The target is a bacterial nucleoside 2-deoxyribosyltransferase, an enzyme that moves deoxyribose from one nucleobase to another. The site of interest consists mainly of two loops and the helical residues flanking them, which together present a mixture of exposed backbone, nonpolar side chains and charges.

Target sequence: MTSDSTATRPTALREVFVGGPFLQLVDPKTGLMSESDRLKFHRLIEHFEQRGATVYNAHRREAWGAEFLTAAEATKRDYLEISRSDLFIAFPGVPASAGTHVEIGWASALRKPMVLMLEKEQKHTFLVTGLENQANVEFIWFADPTEIYAHLDTAVDRVLARSGERTTIG

Starting binder, a minibinder of 84 residues: SGEILTIIFDAKVNGTELAVFVQMKKNEDPKTEPDTYVARILFAPKGAPEGFNRAFEALIPSKYVPDEKALKAVVKEEIRKFLQ

Here is the predicted structure of the unmutated complex.
């Protein structure tokens, strides 16, 4: 019996958490995120959904600002959704998004594969950039958010492959 | 019920002109004060760049919600407390 006739594939990408600054981007005069900020997150959500993943995202869940969850509801949902996701991907934000940084802390402690998009030539939180050799993380540095897509599939494949390697040991 | 109430107004707090956006709904958490709304209060200095909004949650007694002037005054006081 040859149990090794089929190669172990990387973990399938079924559930993705997409995070980033939210309330700091809501215009207090309209109660909504700008069209350009909505497009930034919408495009990222669509990228994964077109590839068959279920995407969790607070911006869409709360209608880009038009709806809201209480702090207790949002915290419970975000933690649960991150816990069940195969990939955590986020913009930590400039200025730094406090909520997103908490979520990065949860994802790294739960050993989730992570992709973090960081603005070039900006200062970022020490404990975010310091994850490079401590967690299963890939960074994508960008000036314009559209630049991330040239690197996104490669970054995702790398973090998933590292997770798949751990599952082949037994 | 689950109806979301929204107010948008300008306020001056500690000498700073703020744009203020509030969403609130009836508080249904039995572990907190009864007869309140849970409010998400978002604000920014007028003219501030995108990305600098502040947000926090507060409980507002239901008696203030029908009176827009009283509600705005309570929200201003909550912002003042948050900023101290």
């Amino acid at each position: 019996m040859t149990s090794d006739s089929t190669a172990t594939r990387p973990t399938a990408l079924r559930e993705v958490f997409v995070g980033g600054p939210f309330l700091q981007l809501v215009d207090p005069k309209t109660g909504l995120m700008s069209e350009s900020d909505r497009l930034k997150f919408h495009r990222l959500i669509e990228h994964f959904e077109q590839r068959g993943a279920t995407v969790y995202n607070a911006h869409r869940r709360e209608a880009w600002g038009a709806e809201f969850l209480t702090a207790a509801e949002a915290t419970k949902r975000d933690y649960l959704e991150i816990s069940r996701s195969d990939l955590f991907i986020a913009f930590p934000g400039v200025p730094a998004s406090a909520g997103t940084h908490v979520e990065i802390g949860w994802a790294s402690a739960l050993r989730k594969p992570m992709v973090l998009m960081l603005e070039k030539e900006q200062k970022h939180t020490f404990l975010v950039t310091g994850l490079e050799n401590q967690a299963n993380v890939e960074f994508i540095w960008f000036a314009d958010p559209t630049e991330i897509y040239a690197h996104l599939d490669t970054a995702v494949d790398r973090v998933l492959a590292r997770s798949g390697e751990r599952t082949t040991i037994g | 019920s689950g109806e979301i109430l929204t107010i948008i107004f300008d306020a001056k707090v500690n000498g700073t002109e703020l744009a203020v956006f509030v969403q609130m709904k009836k508080n249904e958490d039995p572990k907190t004060e009864p007869d309140t709304y849970v409010a998400r209060i978002l604000f920014a200095p007028k003219g501030a760049p995108e990305g600098f909004n502040r947000a926090f949650e507060a409980l507002i007694p239901s008696k203030y919600v029908p009176d827009e002037k009283a509600l705005k005054a309570v929200v201003k006081e909550e912002i003042r407390k948050f900023l101290q």

One part of the site runs from target L23 to about D37, and the other from target E62 to E73. The binder meets them with the face of its β-strands and with adjoining loops. At each step a replacement is made in the template, meaning the best design so far, and the variant is compared with it. All structures and outcomes here are a computer model's predictions, not laboratory measurements.

The first replacement is E50K. Binder E50, in a loop, rests against target L25 and hydrogen-bonds to target S34, while lying near the like charge of target D37. The result is a large predicted loss, and the variant cannot be placed on the target with confidence. Charge reversal ought to relieve the repulsion, so the bond to S34 may matter more, or lysine may fit poorly here. The template keeps E50.

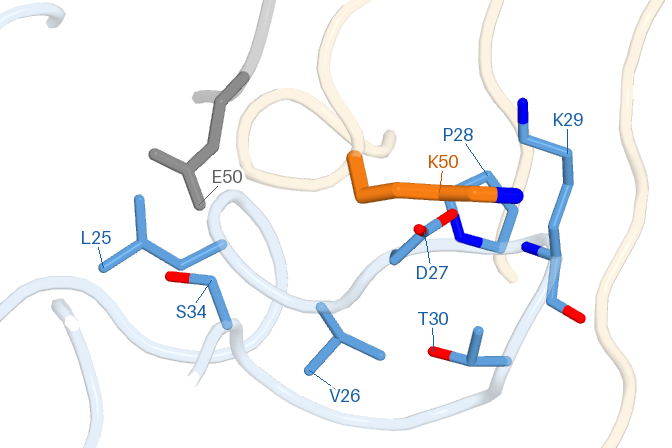
E50K overlaid on the earlier design's pose near target L25, S34 and V26 to T30, with the old side chain in gray, the new one in orange and target residues in blue. Here and below, any dashes link polar atoms that lie close in one sampled model; the text follows the consensus of the predictions, so the two can differ.

Binder F21, on the second strand, lies against target P28 and G31. The replacement F21Y is predicted to be neutral. Tyrosine retains both contacts and also reaches target T30, which suggests that the shared aromatic ring does the useful work. Phenylalanine stays.

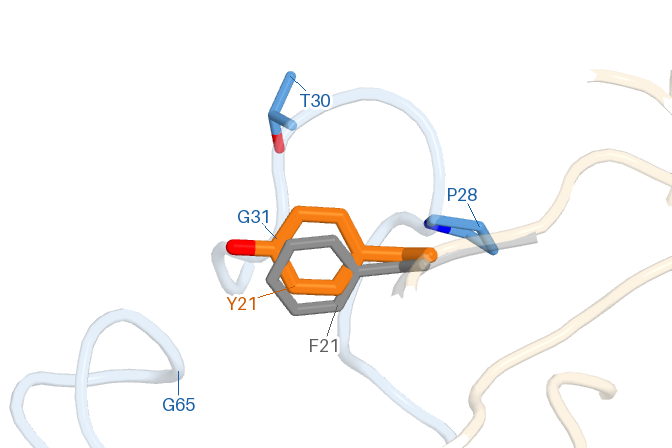
F21Y beside target P28, T30, G31 and G65.

Farther along that strand comes Q23F. Binder Q23 hydrogen-bonds to the backbone of target G65 and A66 and touches target F68. The modelled interface deteriorates sharply, leaving no reliable bound structure. A phenyl ring might seem a natural partner for F68, but it is bulkier than an amide and cannot make those hydrogen bonds. Either difference could explain the loss, and Q23 is retained.

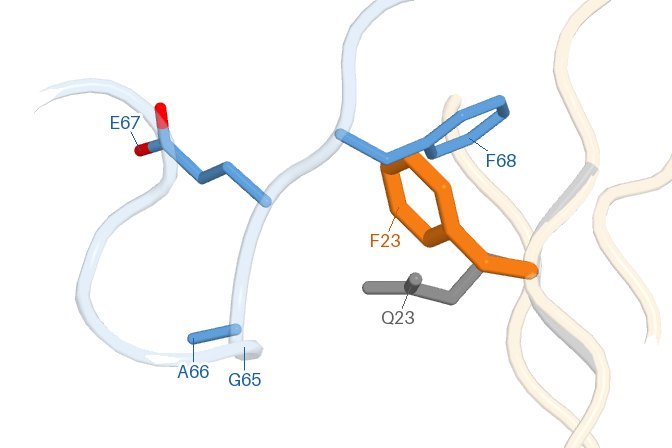
Q23F superimposed on the earlier design's pose, with target G65, A66, E67 and F68.

A19V enlarges a small side chain on the same strand, where the binder's methyl group touches target P28. This variant underperforms badly in silico, and its position on the target is uncertain. Valine branches close to the backbone and may crowd the proline, although the contacts cannot confirm this. The template is unchanged.

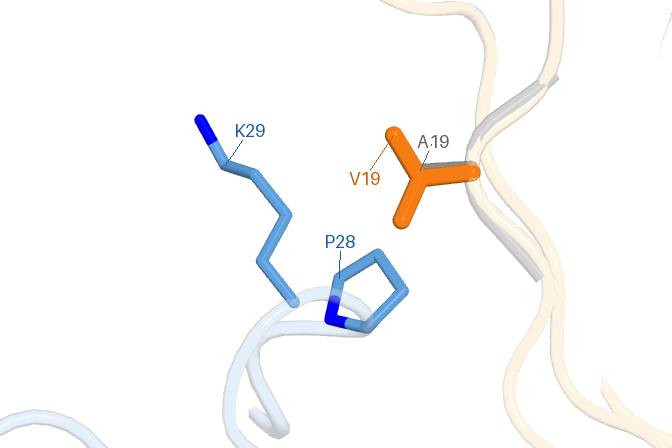
A19V laid onto the earlier design's pose next to target P28 and K29.

The next step tests K25M. Binder K25, also on the second strand, lies against target F68, hydrogen-bonds to its backbone and forms a salt bridge with target E73. The replacement is predicted to be strongly deleterious and yields no dependable binding mode. Methionine resembles lysine in length and flexibility, so the missing charged amino group is the likely cause. Lysine remains.

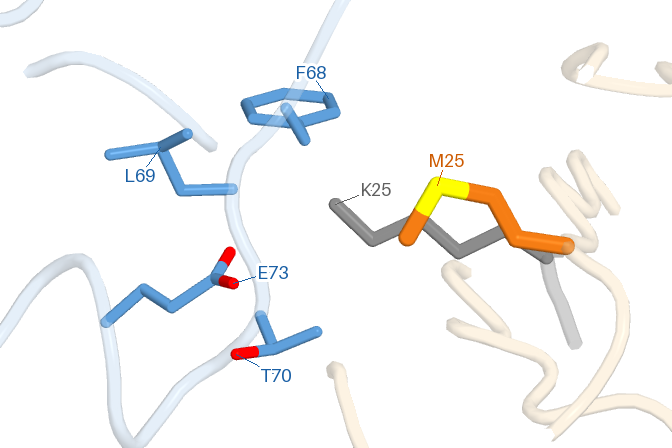
K25M with target F68, L69, T70 and E73.

K25I puts a shorter, branched side chain in place of the same lysine, the binder's link to target F68 and E73. Again there is a large predicted loss with no trustworthy placement. Isoleucine could offer nonpolar surface to F68, but it has nothing to offer a carboxylate or a backbone carbonyl, and it is not adopted.

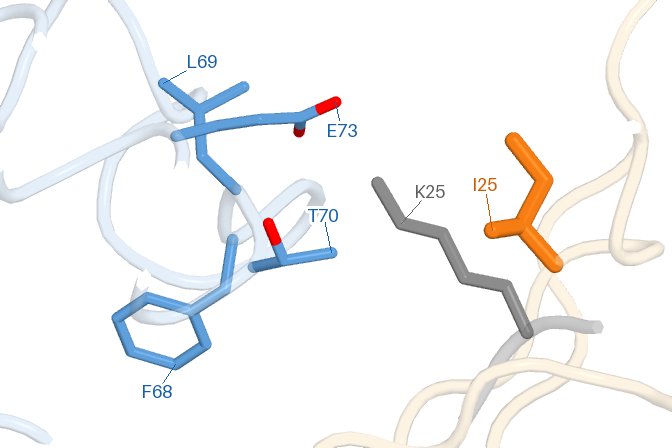
K25I near target F68, L69, T70 and E73.

In N53F, the residue replaced is a binder loop asparagine that hydrogen-bonds to the backbone of target L23, Q24 and V26 and nestles against Q24. The modelled interface deteriorates greatly. The new ring touches target V26 and P28, but the hydrogen bonds disappear, and binder L42 loses contact with P28. Nonpolar bulk appears to be a poor exchange for polar contacts along this backbone. The template keeps N53.

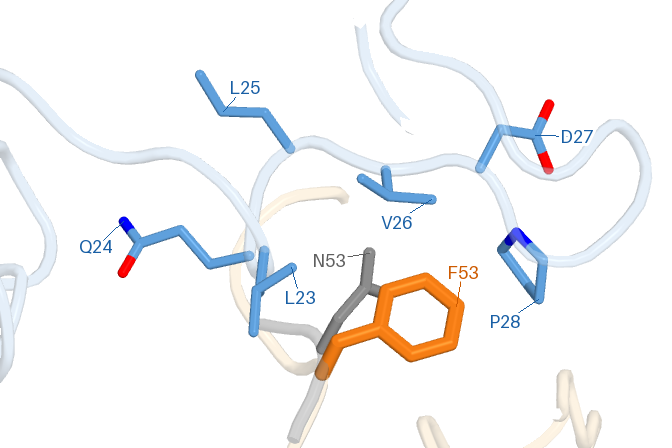
N53F alongside the target segment from L23 to P28.

A19D returns to the binder alanine that touches target P28. This variant outperforms the template in silico. Aspartate preserves the proline contact and extends to target K29, both touching it and forming a salt bridge. Since valine fares so poorly here, the benefit probably comes from complementary charge on a short side chain, and not from added size. The A19D variant becomes the template.

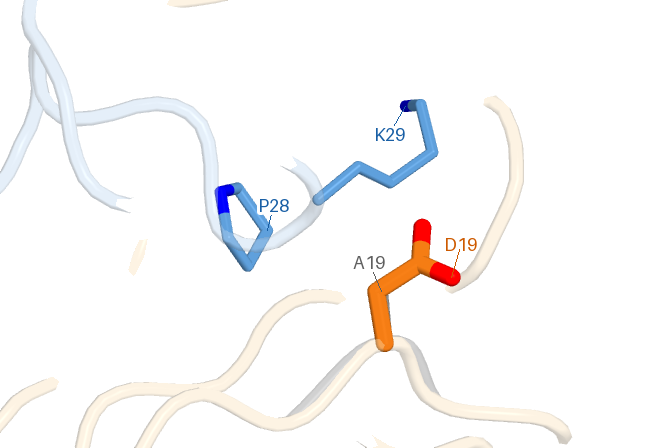
A19D with target P28 and K29.

V74A shortens a residue in the binder's first helix that has no persistent contact with the target. The predicted effect is negligible. Alanine makes no lasting contact either, as expected away from the interface, and V74 stays.

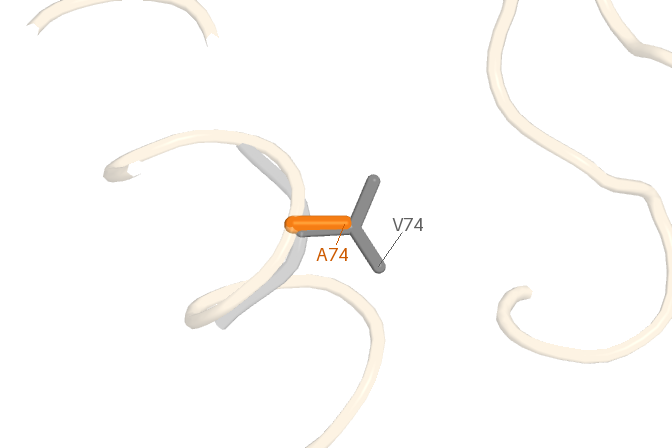
V74A, with no target residue near enough to be drawn.

Binder F52 sits in a loop and leans on target P95, a residue outside the two main stretches of the site. With F52Y, the modelled interface neither improves nor deteriorates. Tyrosine meets P95 as phenylalanine does, and its hydroxyl finds no new partner. The replacement is not carried forward.

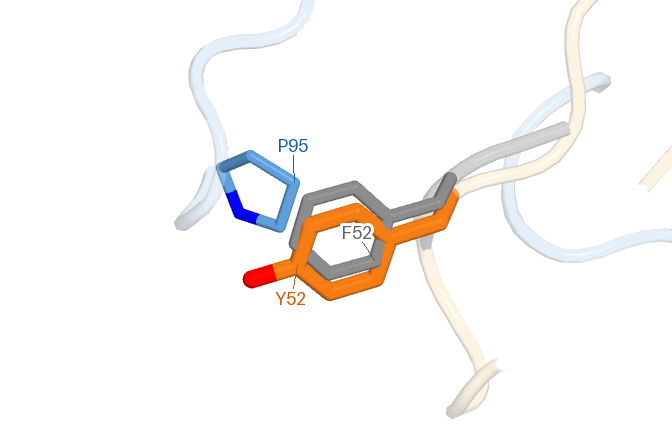
F52Y next to target P95.

V20I adds a carbon to a second-strand binder residue that only grazes target P28. It is predicted to be neutral, and isoleucine remains just as marginal. Strand side chains alternate in direction, so with binder D19 and F21 facing the target, this one probably points away. Valine is kept.

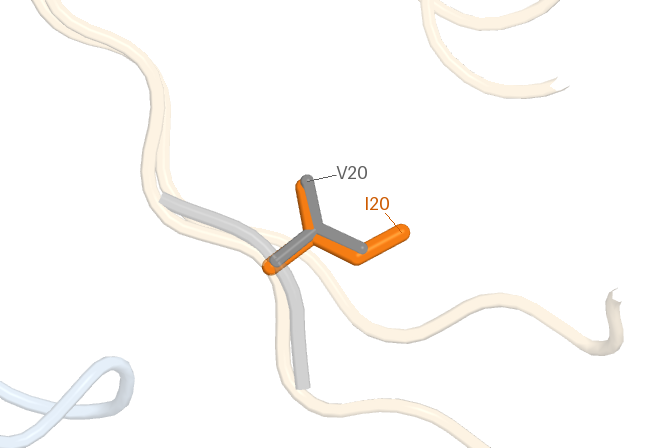
V20I, which has no target residue close enough to show.

F52W places a larger ring system at the binder position that contacts target P95. The variant performs about as well as the template in silico. Tryptophan still touches P95 and recruits nothing else, so there seems to be room here but no reward for filling it. The template stands.

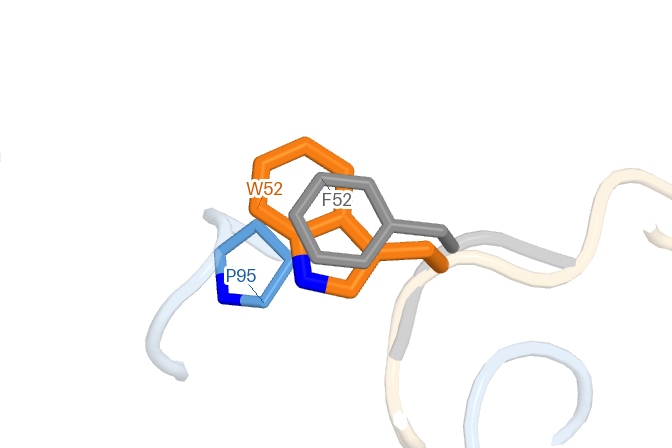
F52W beside target P95.

Near the binder's N-terminus, I4N replaces a loop isoleucine that lies against target E67 and F68. There is no appreciable predicted gain or loss. Asparagine keeps the F68 contact and hydrogen-bonds to E67. Elsewhere, however, binder K25 loses its bond to the backbone of target F68, and binder N53 its bond to the backbone of target L23. These changes may offset one another, or each may count for little. I4 is retained.

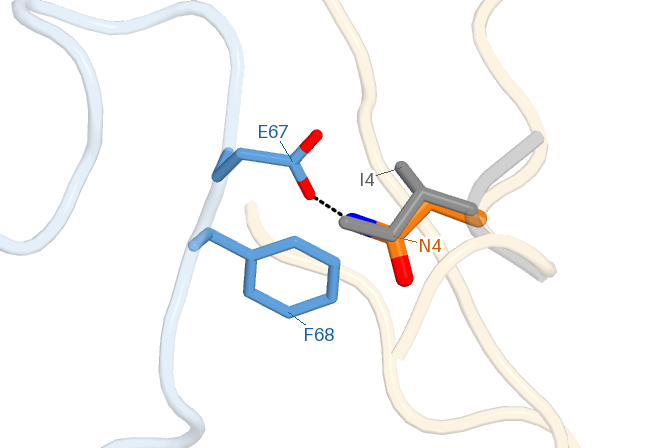
I4N with target E67 and F68.

K25L substitutes leucine for the binder lysine that engages the ring and backbone of target F68 and the charge of target E73. The replacement is predicted to be severely deleterious, and no convincing complex emerges. Methionine, isoleucine and leucine differ in shape but all lack the positive charge. Because I4N tolerates losing the lysine's backbone hydrogen bond, the salt bridge with E73 is plausibly the more important interaction. K25 stays.

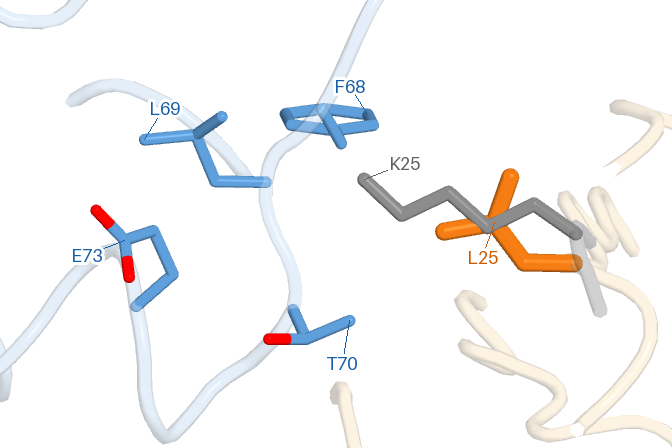
K25L near target F68, L69, T70 and E73.

F52L removes the aromatic ring with which the binder touches target P95. The predicted outcome is essentially unchanged. Leucine gives up P95 and merely brushes target Q24. Together with the tyrosine and tryptophan variants, this suggests that the P95 contact contributes little. The template keeps F52.

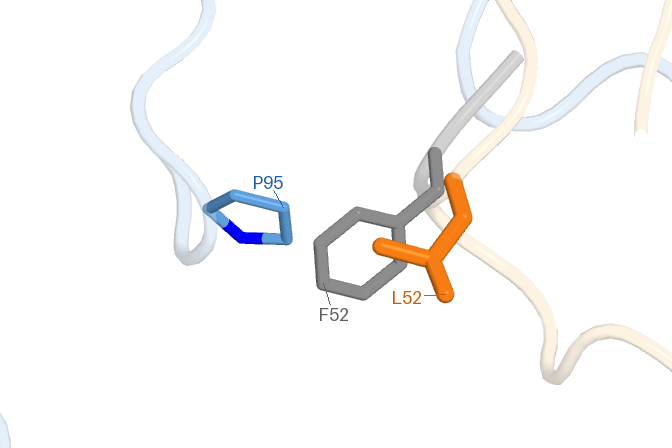
F52L shown with target P95.

N53T revisits the binder asparagine that hydrogen-bonds along the backbone of target L23, Q24 and V26. The modelled interface improves. Threonine drops the bond to L23 but still hydrogen-bonds to the V26 backbone and rests against Q24, while its main chain pairs with that of Q24. Binder F52 also gains a main-chain hydrogen bond to target Q24, and binder A44 now touches target P28. A compact polar residue, unlike phenylalanine, may let the two backbones settle closer together. N53T joins A19D in the template.

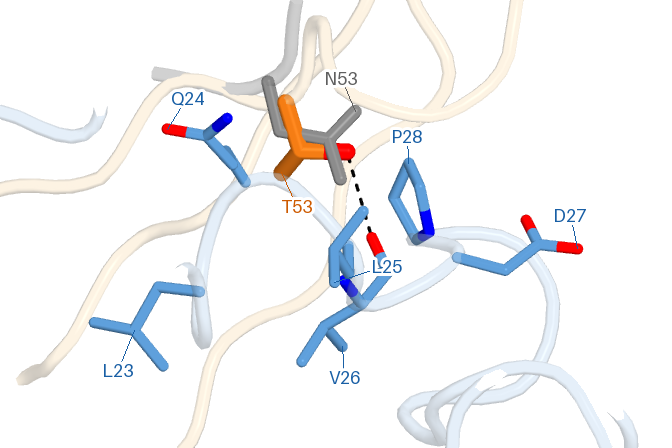
N53T alongside target L23, Q24, L25, V26, D27 and P28.

L42K alters the binder's third strand, where leucine contacts target V26 in the current template. It brings a large predicted loss, and the model no longer settles on a credible bound arrangement. The likely reason is that a charged group is forced against a nonpolar patch without a compensating partner. Leucine remains.

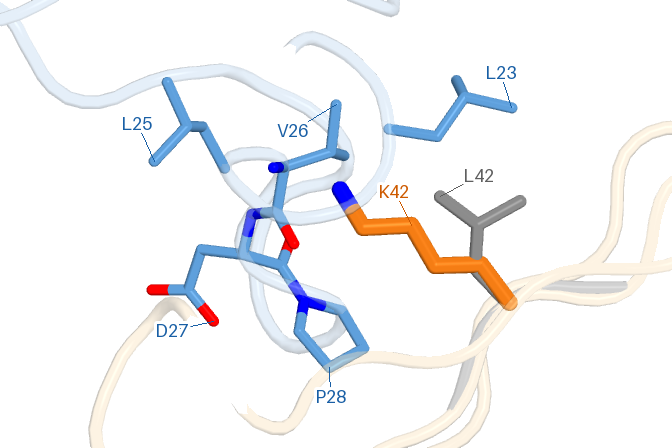
L42K overlaid on the earlier design's pose, with target L23, L25, V26, D27 and P28.

The best design overall carries A19D and N53T. It far outperforms the starting binder in silico, and its interface is predicted with confidence.

Final binder sequence: SGEILTIIFDAKVNGTELDVFVQMKKNEDPKTEPDTYVARILFAPKGAPEGFTRAFEALIPSKYVPDEKALKAVVKEEIRKFLQ

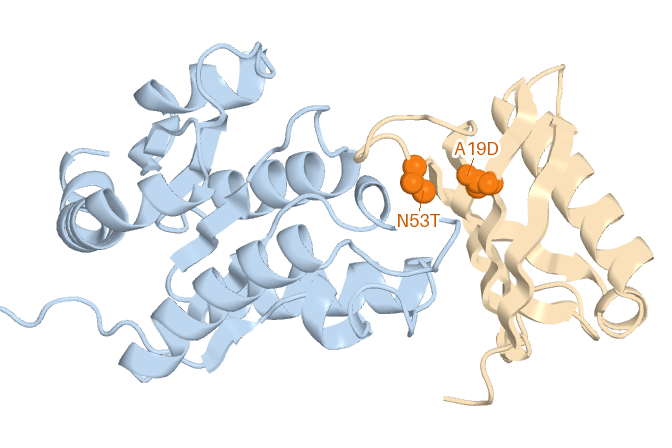
The whole final complex, with the target in pale blue, the binder in pale orange and the side chains that differ from the start as orange spheres.

Along the first stretch of this target, the predictions favor a short acidic side chain at binder position 19 to meet target K29, and an aromatic ring at binder position 21 over target P28 and G31. They also favor leucine at binder position 42 against target V26, and a small polar residue at binder position 53, with threonine preferred to asparagine. That threonine belongs to a loop in which binder G51, F52 and T53 all form main-chain hydrogen bonds with target Q24. Binder E50, which bonds to target S34, is preferred to lysine despite the nearby target D37.

Along the second stretch, the predictions favor glutamine at binder position 23 for the backbone of target G65 and A66, and lysine at binder position 25 for target F68 and E73. Binder R40 also forms a salt bridge with target E62, and binder E57 bonds to the backbone of target A71, though neither is tested by replacement. Binder positions 4, 20, 52 and 74 tolerate the side chains tried, without predicted benefit.

The changes the predictions disfavor are nonpolar side chains in place of the hydrogen-bonding groups at binder positions 23, 25 and 53, valine at position 19, and lysine at position 42 or 50. In the models, this site rewards polar groups matched to its exposed backbone and charges, with nonpolar contact preserved around target V26 and P28.